# Reading a minibinder's interface with a PadR regulator

The target is a Bacteroidota protein containing a PadR transcription regulator N-terminal domain. Its binding site spans a helical surface, neighboring strands and a loop rich in glycine and proline.

Target sequence: MENSADNVRSQMRKGVLEYCILSILARKEAYASSILDDLKSANMIVVEGTLYPLLIRQKNQGLLSYRWEESTQGPPRKYYCITEKGRQQLREMDQAWQEIVETIETIKQ

The starting binder has 64 residues in three helices: MTKTERAELIGEQLRIAYRAGDNAAVFKLMDQADAVVHEAGKESPEAMFEVAELLLELMSRAFQ

Backbone model:
């Protein structure tokens, strides 16, 4: 059985990772490795096996695009950027998040 | 063909294309890998993550 603190943290984080990805890409275009580094810096440790399928899902939803970048000394890499649809979705996510924060703060008073 | 079998075939083809310096083939094969992950996600989230982890391992080995 998973310990109680880890389970709570896991359940709360499930719904926000895609929001974090769009938020990062709204500030800058990036490789997947840079996205992982930014998540780590914000105390969200995510492995590539979790990030990769989420990027695919968001790209297929039209929220992201990418271009291939050639390398002479290694494998090609995808360079991701947010689309206009992605920015619109992010604004909706920002609003929904603000409402949740306000709800929790109201209840805790 | 199962998604696992497709992934393994893509990995082998990636190794061959990469060693040949065939960047166009590498790009196409990696897009095919992404499609396999997407198709697995239509079946279940578990399948999506399982196939994604397999493909990441195969890609890492192909590009060594």
């Amino acid at each position: 059985m998973e310990n109680s603190a880890d389970n709570v943290r896991s359940q709360m984080r499930k719904g926000v990772l895609e929001y974090c990805i769009l938020s990062i890409l709204a500030r800058k275009e990036a490789y997947a490795s840079s996205i992982l580094d930014d998540l780590k810096s914000a105390n969200m440790i995510v492995v590539e096996g979790t990030l990769y399928p989420l990027l695919i899902r968001q790209k297929n939803q039209g929220l992201l695009s990418y271009r291939w970048e050639e390398s002479t000394q290694g494998p090609p890499r995808k360079y991701y950027c947010i689309t206009e649809k992605g920015r619109q979705q992010l604004r909706e996510m920002d609003q929904a998040w603000q409402e949740i924060v306000e709800t929790i703060e109201t209840i805790k008073q | 063909m199962t998604k696992t079998e497709r992934a393994e075939l893509i990995g082998e083809q990636l190794r061959i294309a990469y060693r040949a310096g065939d960047n166009a083939a590498v790009f196409k094969l990696m897009d095919q890998a992404d499609a396999v992950v997407h198709e697995a996600g239509k079946e279940s989230p578990e399948a999506m993550f399982e196939v994604a982890e397999l493909l990441l391992e195969l890609m890492s080995r192909a590009f060594q």

All structures and outcomes here come from computation, with nothing measured in a lab. Each mutant is made from the best design so far and compared with it. Residues belong to the binder unless marked as the target's.

## E53D+L56K

Q: On helix 3, E53 grazes target G49, while L56 rests against target E48 and Y52. What happens with a shorter acid at 53 and lysine at 56?

A: The mutant is a far poorer predicted binder. D53 still grazes target G49 and K56 forms a salt bridge with target E48, but positions 37, 56 and 59 lose target Y52, and F27 loses target E70. The new charge pair probably cannot repay the lost packing.

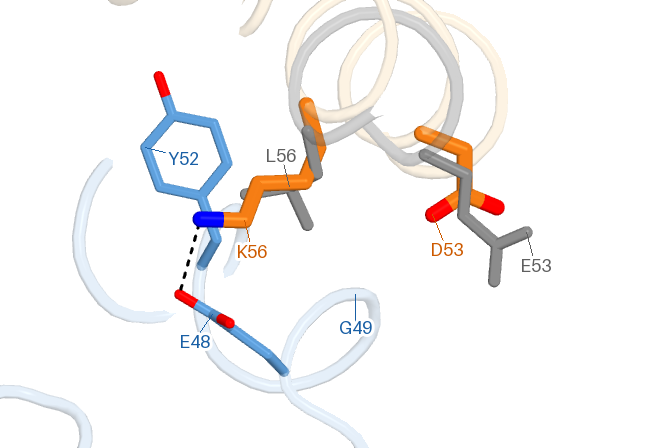
E53D+L56K near target E48, G49 and Y52, with old side chains gray, new ones orange and target residues blue. Here and below, any dashes link polar atoms that lie close in one sampled model; only those that persist from model to model count as bonds in the text.

## Y18L

Q: Y18 on helix 1 lies against G74 in the target's loop. Can leucine take its place?

A: Predicted binding is much poorer, and no reliable pose emerges. A flat ring may cover glycine's exposed backbone in a way leucine cannot.

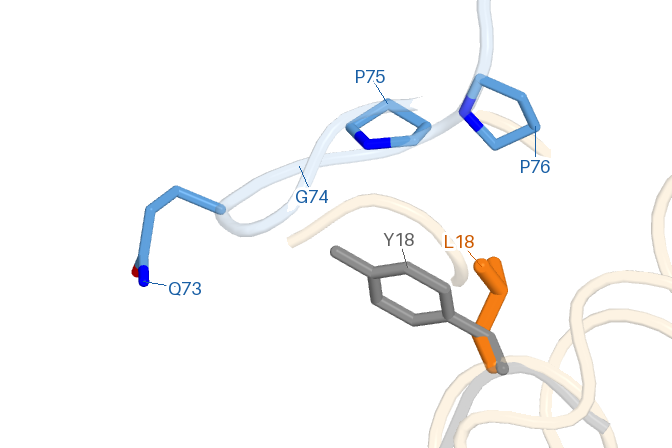
Y18L overlaid on the earlier pose, beside target Q73, G74, P75 and P76.

## F49I+F63L

Q: On helix 3, F49 touches target T50 and P53, and F63 meets target P75. What if both rings become aliphatic side chains?

A: This is a far poorer predicted binder, with uncertain placement. Aromatic rings often stack well on proline, which may explain the loss, though the two mutations are not separated here.

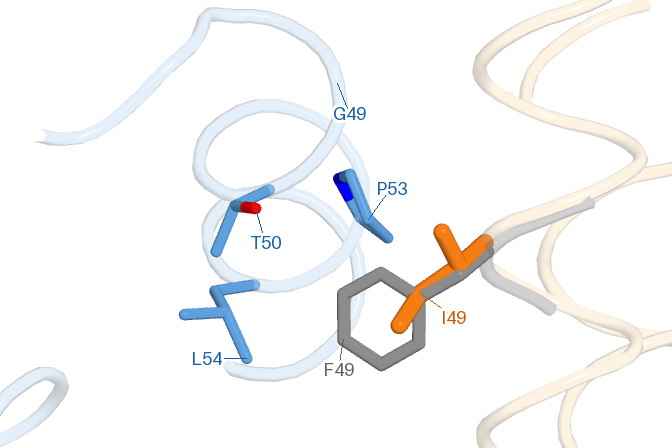
F49I overlaid on the earlier pose, beside target G49, T50, P53 and L54.

## D34S

Q: D34 on helix 2 hydrogen-bonds to target Y52, nestles against target Y52 and I56, and forms a salt bridge with target K78. How does serine compare?

A: Serine makes a much poorer predicted binder, without a trustworthy pose. Shorter and neutral, it probably cannot serve both the tyrosine and the lysine.

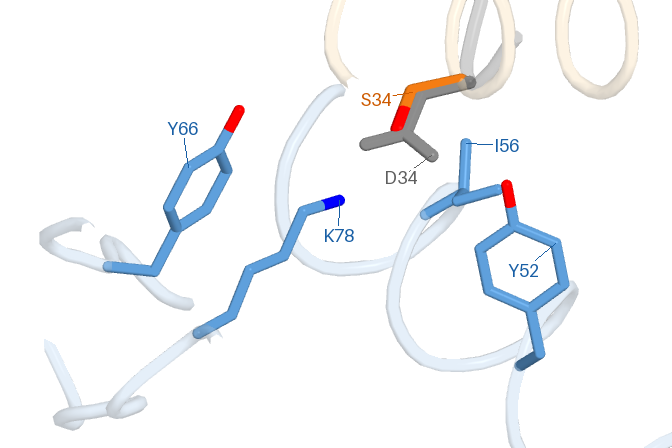
D34S overlaid on the earlier pose, among target Y52, I56, Y66 and K78.

## M30I

Q: M30 on helix 2 leans on W68 in a target strand. Is isoleucine interchangeable with it?

A: The swap yields a far poorer predicted binder that cannot be placed confidently. Flexible methionine may mold to the tryptophan ring better than isoleucine, which branches close to the backbone.

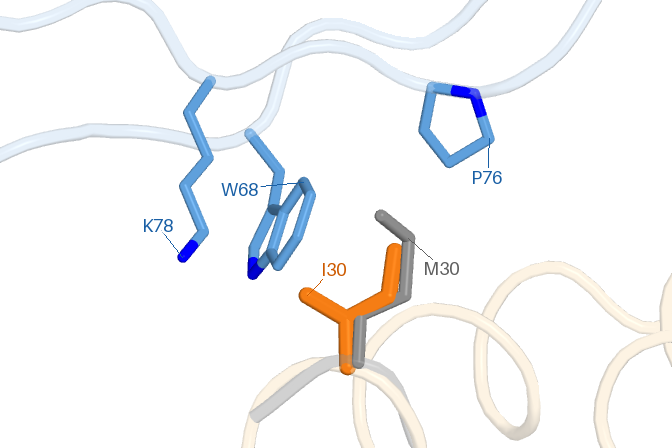
M30I overlaid on the earlier pose, near target W68, P76 and K78.

## F63V

Q: F63, near the end of helix 3, sits against target P75. What does valine do here?

A: It gives a poorer predicted binder. V63 still reaches target P75, but probably covers less of it.

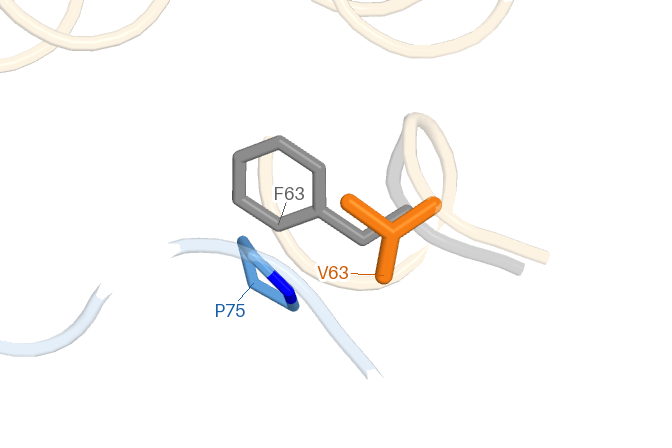
F63V beside target P75.

## Y18S+D31F

Q: Y18 contacts target G74, and D31 on helix 2 hydrogen-bonds to target Y66. What follows from removing a ring at 18 and adding one at 31?

A: Predicted binding is far poorer, and the pose is unresolved. Serine offers little packing surface and phenylalanine cannot keep the hydrogen bond, so either could be responsible.

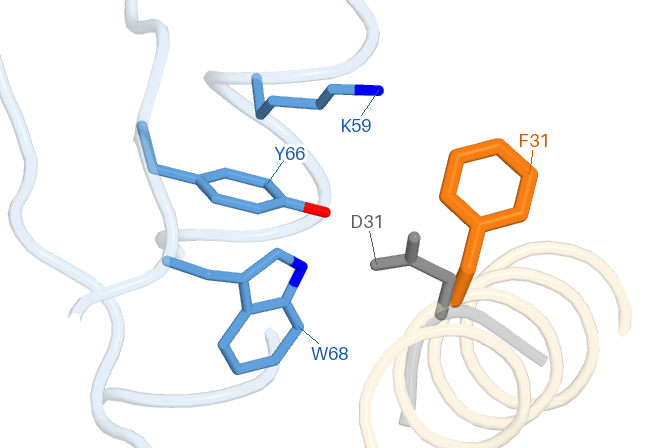
D31F overlaid on the earlier pose, near target K59, Y66 and W68.

## F27R+M30R

Q: F27 on helix 2 touches target W68, E70 and P76, and M30 shares that tryptophan. How do two arginines fare?

A: Together they make a much poorer predicted binder, with no dependable pose. Given the M30I result, losing methionine is a plausible cause, but this pair cannot establish that.

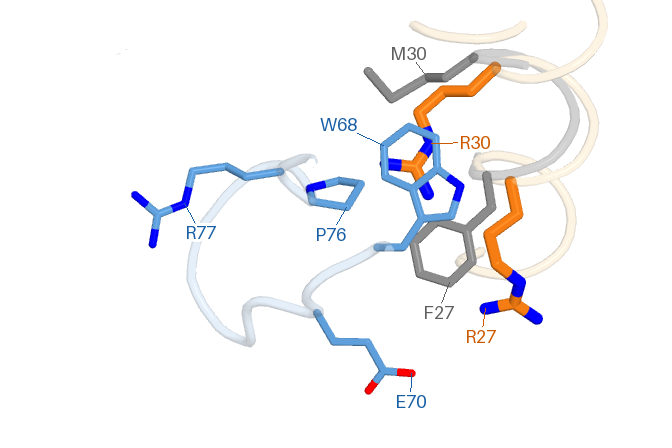
F27R+M30R overlaid on the earlier pose, near target W68, E70, P76 and R77.

## D34N

Q: D34 sits among target Y52, I56 and K78. What if asparagine keeps its approximate shape but removes the charge?

A: The result is a far poorer predicted binder whose position is uncertain. Alongside D34S, this suggests that the negative charge facing target K78 matters.

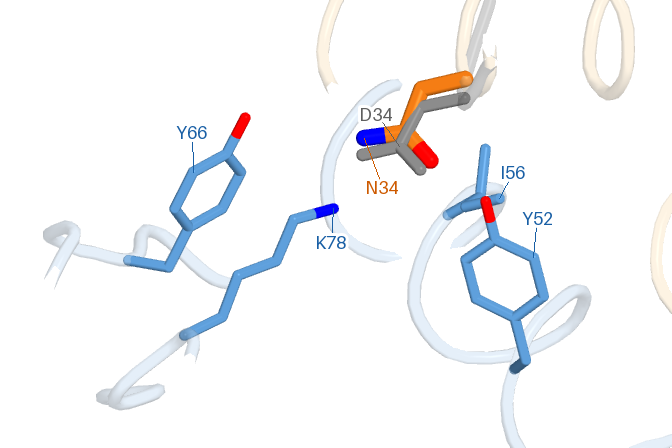
D34N overlaid on the earlier pose, among target Y52, I56, Y66 and K78.

## D31I+F63V

Q: D31 hydrogen-bonds to target Y66, and F63 covers target P75. What do branched hydrophobic residues do at both?

A: They produce a much poorer predicted binder, lacking a convincing pose. F63V alone costs less, so losing the polar contact at 31 probably adds to the damage.

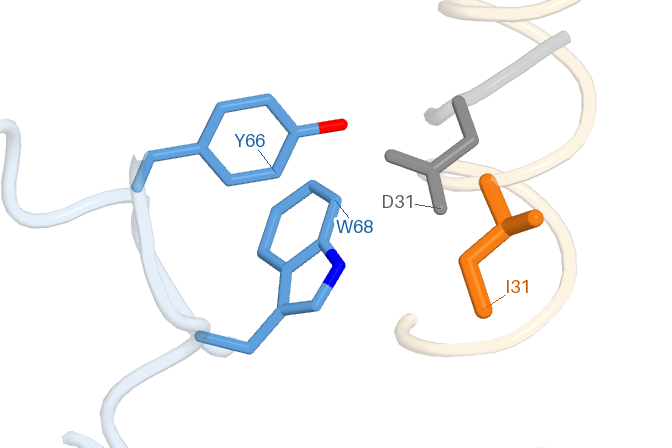
D31I near target Y66 and W68.

## L55V+F63W

Q: L55 on helix 3 has no consistent target contact, while F63 meets target P75. What if the first shrinks and the second grows?

A: This mutant is a far better predicted binder and replaces the start as the best design so far. W63 retains target P75, and V55 now touches target Y52 as M59 lets go of it. A broader ring on the proline would fit the F63V result, but either mutation could contribute.

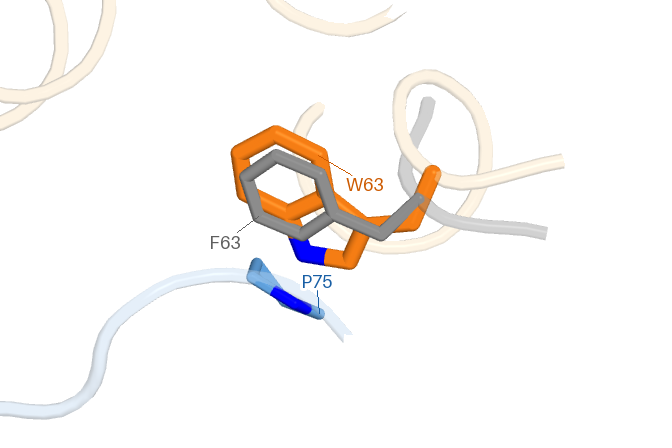
F63W beside target P75.

## P45E

Q: P45, early in helix 3, makes no lasting contact with the target. What does glutamate change?

A: It makes a better predicted binder, and P45E is carried forward. E45 forms a salt bridge with target R57, the likely source of the gain. Nearby, F49 picks up target L54 and M48 loses a contact with target I56.

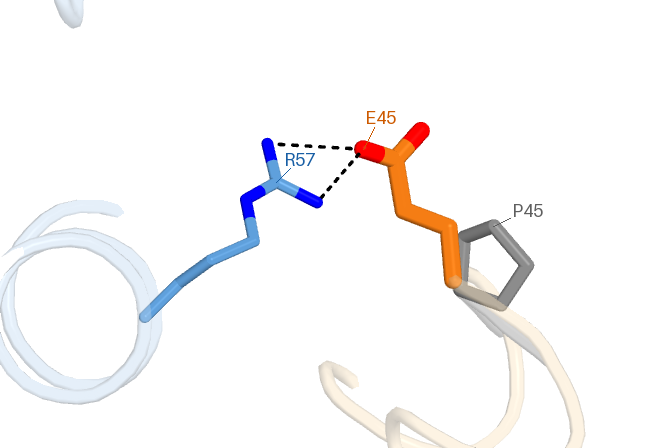
P45E beside target R57.

## F27W+D31E

Q: F27 contacts target W68, E70 and P76, while D31 hydrogen-bonds to target Y66 and now also touches target W68. What if both grow but keep their chemistry?

A: Predicted binding is essentially unchanged, so neither mutation is kept. E31 adds a hydrogen bond to target W68, while W27 loses target E70. These effects may cancel, or both may be small.

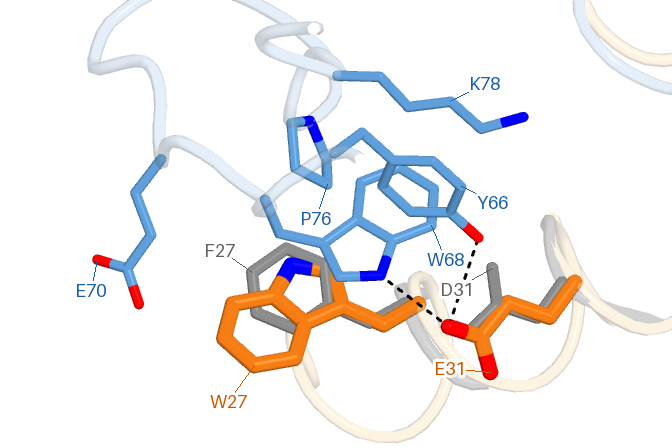
F27W+D31E among target Y66, W68, E70, P76 and K78.

## F27R+V51M

Q: F27 lies against target W68, E70 and P76, whereas V51 on helix 3 has no regular target partner. How do arginine and methionine compare?

A: The pair gives a better predicted binder, and both are kept. R27 holds on to target W68 and P76 and forms a salt bridge with target E70. Meanwhile, D31 trades its contact with target W68 for a salt bridge with target K78.

Arginine plausibly supplies both packing and charge here, with M30 intact, unlike in F27R+M30R. M51 makes no persistent target contact, though an indirect contribution remains possible.

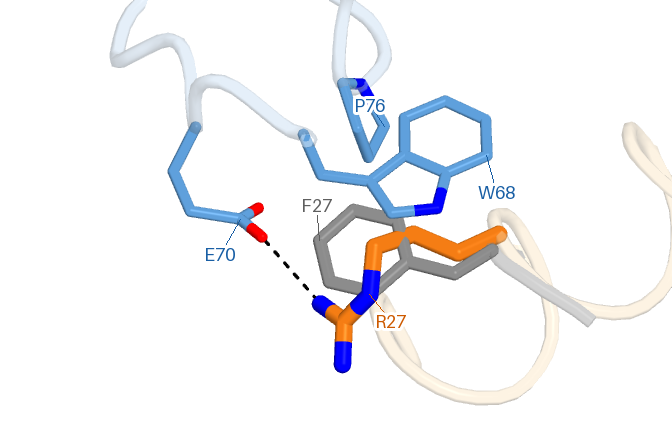
F27R among target W68, E70 and P76.

## N23Y+D34Y

Q: N23 on helix 2 touches target P76, and D34 engages target Y52, I56 and K78. What happens with tyrosine at both?

A: A far poorer predicted binder results. Y34 touches the same neighbors without the hydrogen bond or salt bridge, and Y23 only brushes target G74 and P76. Although D31 gains packing and a hydrogen bond with target W68, R27 loses its salt bridge and V37 loses target Y52 and P53. A bulky, neutral residue at 34 probably accounts for some of the loss.

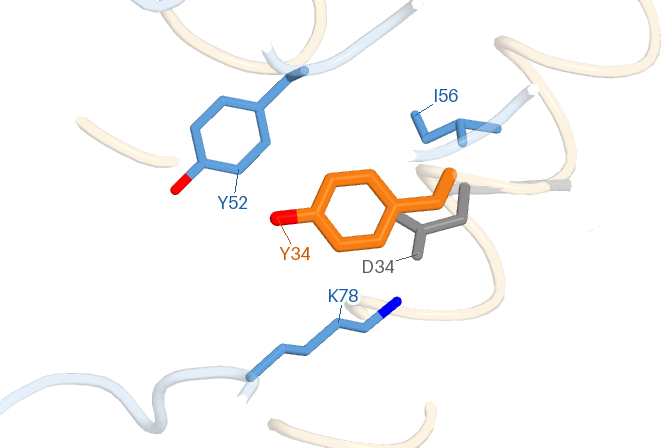
D34Y among target Y52, I56 and K78.

## D34N+A52E

Q: D34 links target Y52 and K78, while A52 on helix 3 tucks against target Y52 and P53. What if the negative charge moves from 34 to 52?

A: The mutant is a much poorer predicted binder and adopts a different pose. N34 touches target W68 and hydrogen-bonds to target K78. E52 forms salt bridges with target K59 and K78 and a hydrogen bond with target Y66. Glutamate may not fit alanine's tight space, though D34N alone already fares badly in the starting design.

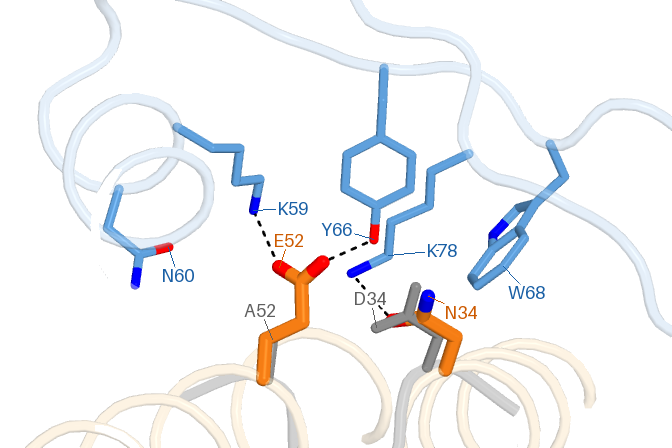
D34N+A52E with the old binder overlaid on the new pose, near target K59, N60, Y66, W68 and K78.

## What this target wants

The best design overall carries F27R+P45E+V51M+L55V+F63W and is a far better predicted binder than the start.

Final sequence: MTKTERAELIGEQLRIAYRAGDNAAVRKLMDQADAVVHEAGKESEEAMFEMAELVLELMSRAWQ

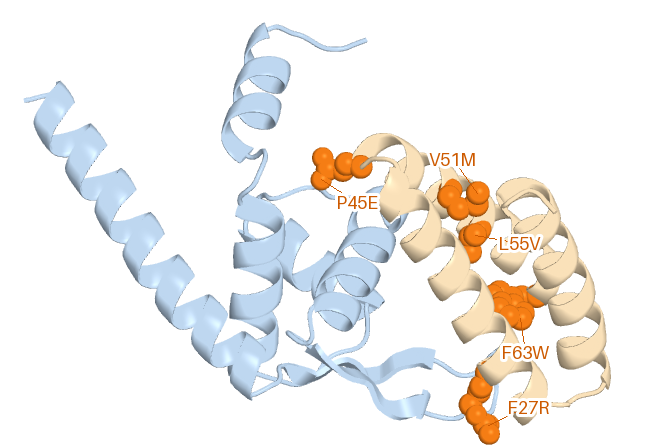
The final complex, with the target pale blue, the binder pale orange and side chains that differ from the start as orange spheres.

At the center, the predictions favor aspartate at 34, joining target Y52 and K78. Around it, V37, A52, V55 and L56 give target Y52 a nonpolar surround, F49 covers target P53, and flexible M30 meets target W68. The target's loop appears to prefer aromatic rings, supplied by Y18 and W63.

Toward the edges, the predictions favor matched polar partners: R27 with target E70, E45 with target R57, and an acid at 31 with target Y66. H38 also hydrogen-bonds to target N60, though no mutant tests it.

The computed results argue against neutralizing 34, replacing M30 with isoleucine, or shrinking the rings at 18 and 63. With less certainty, because these mutations come in pairs, they also disfavor a hydrophobic residue at 31, losing the ring at 49, and charges at 52 or 56, even when those charges form new salt bridges.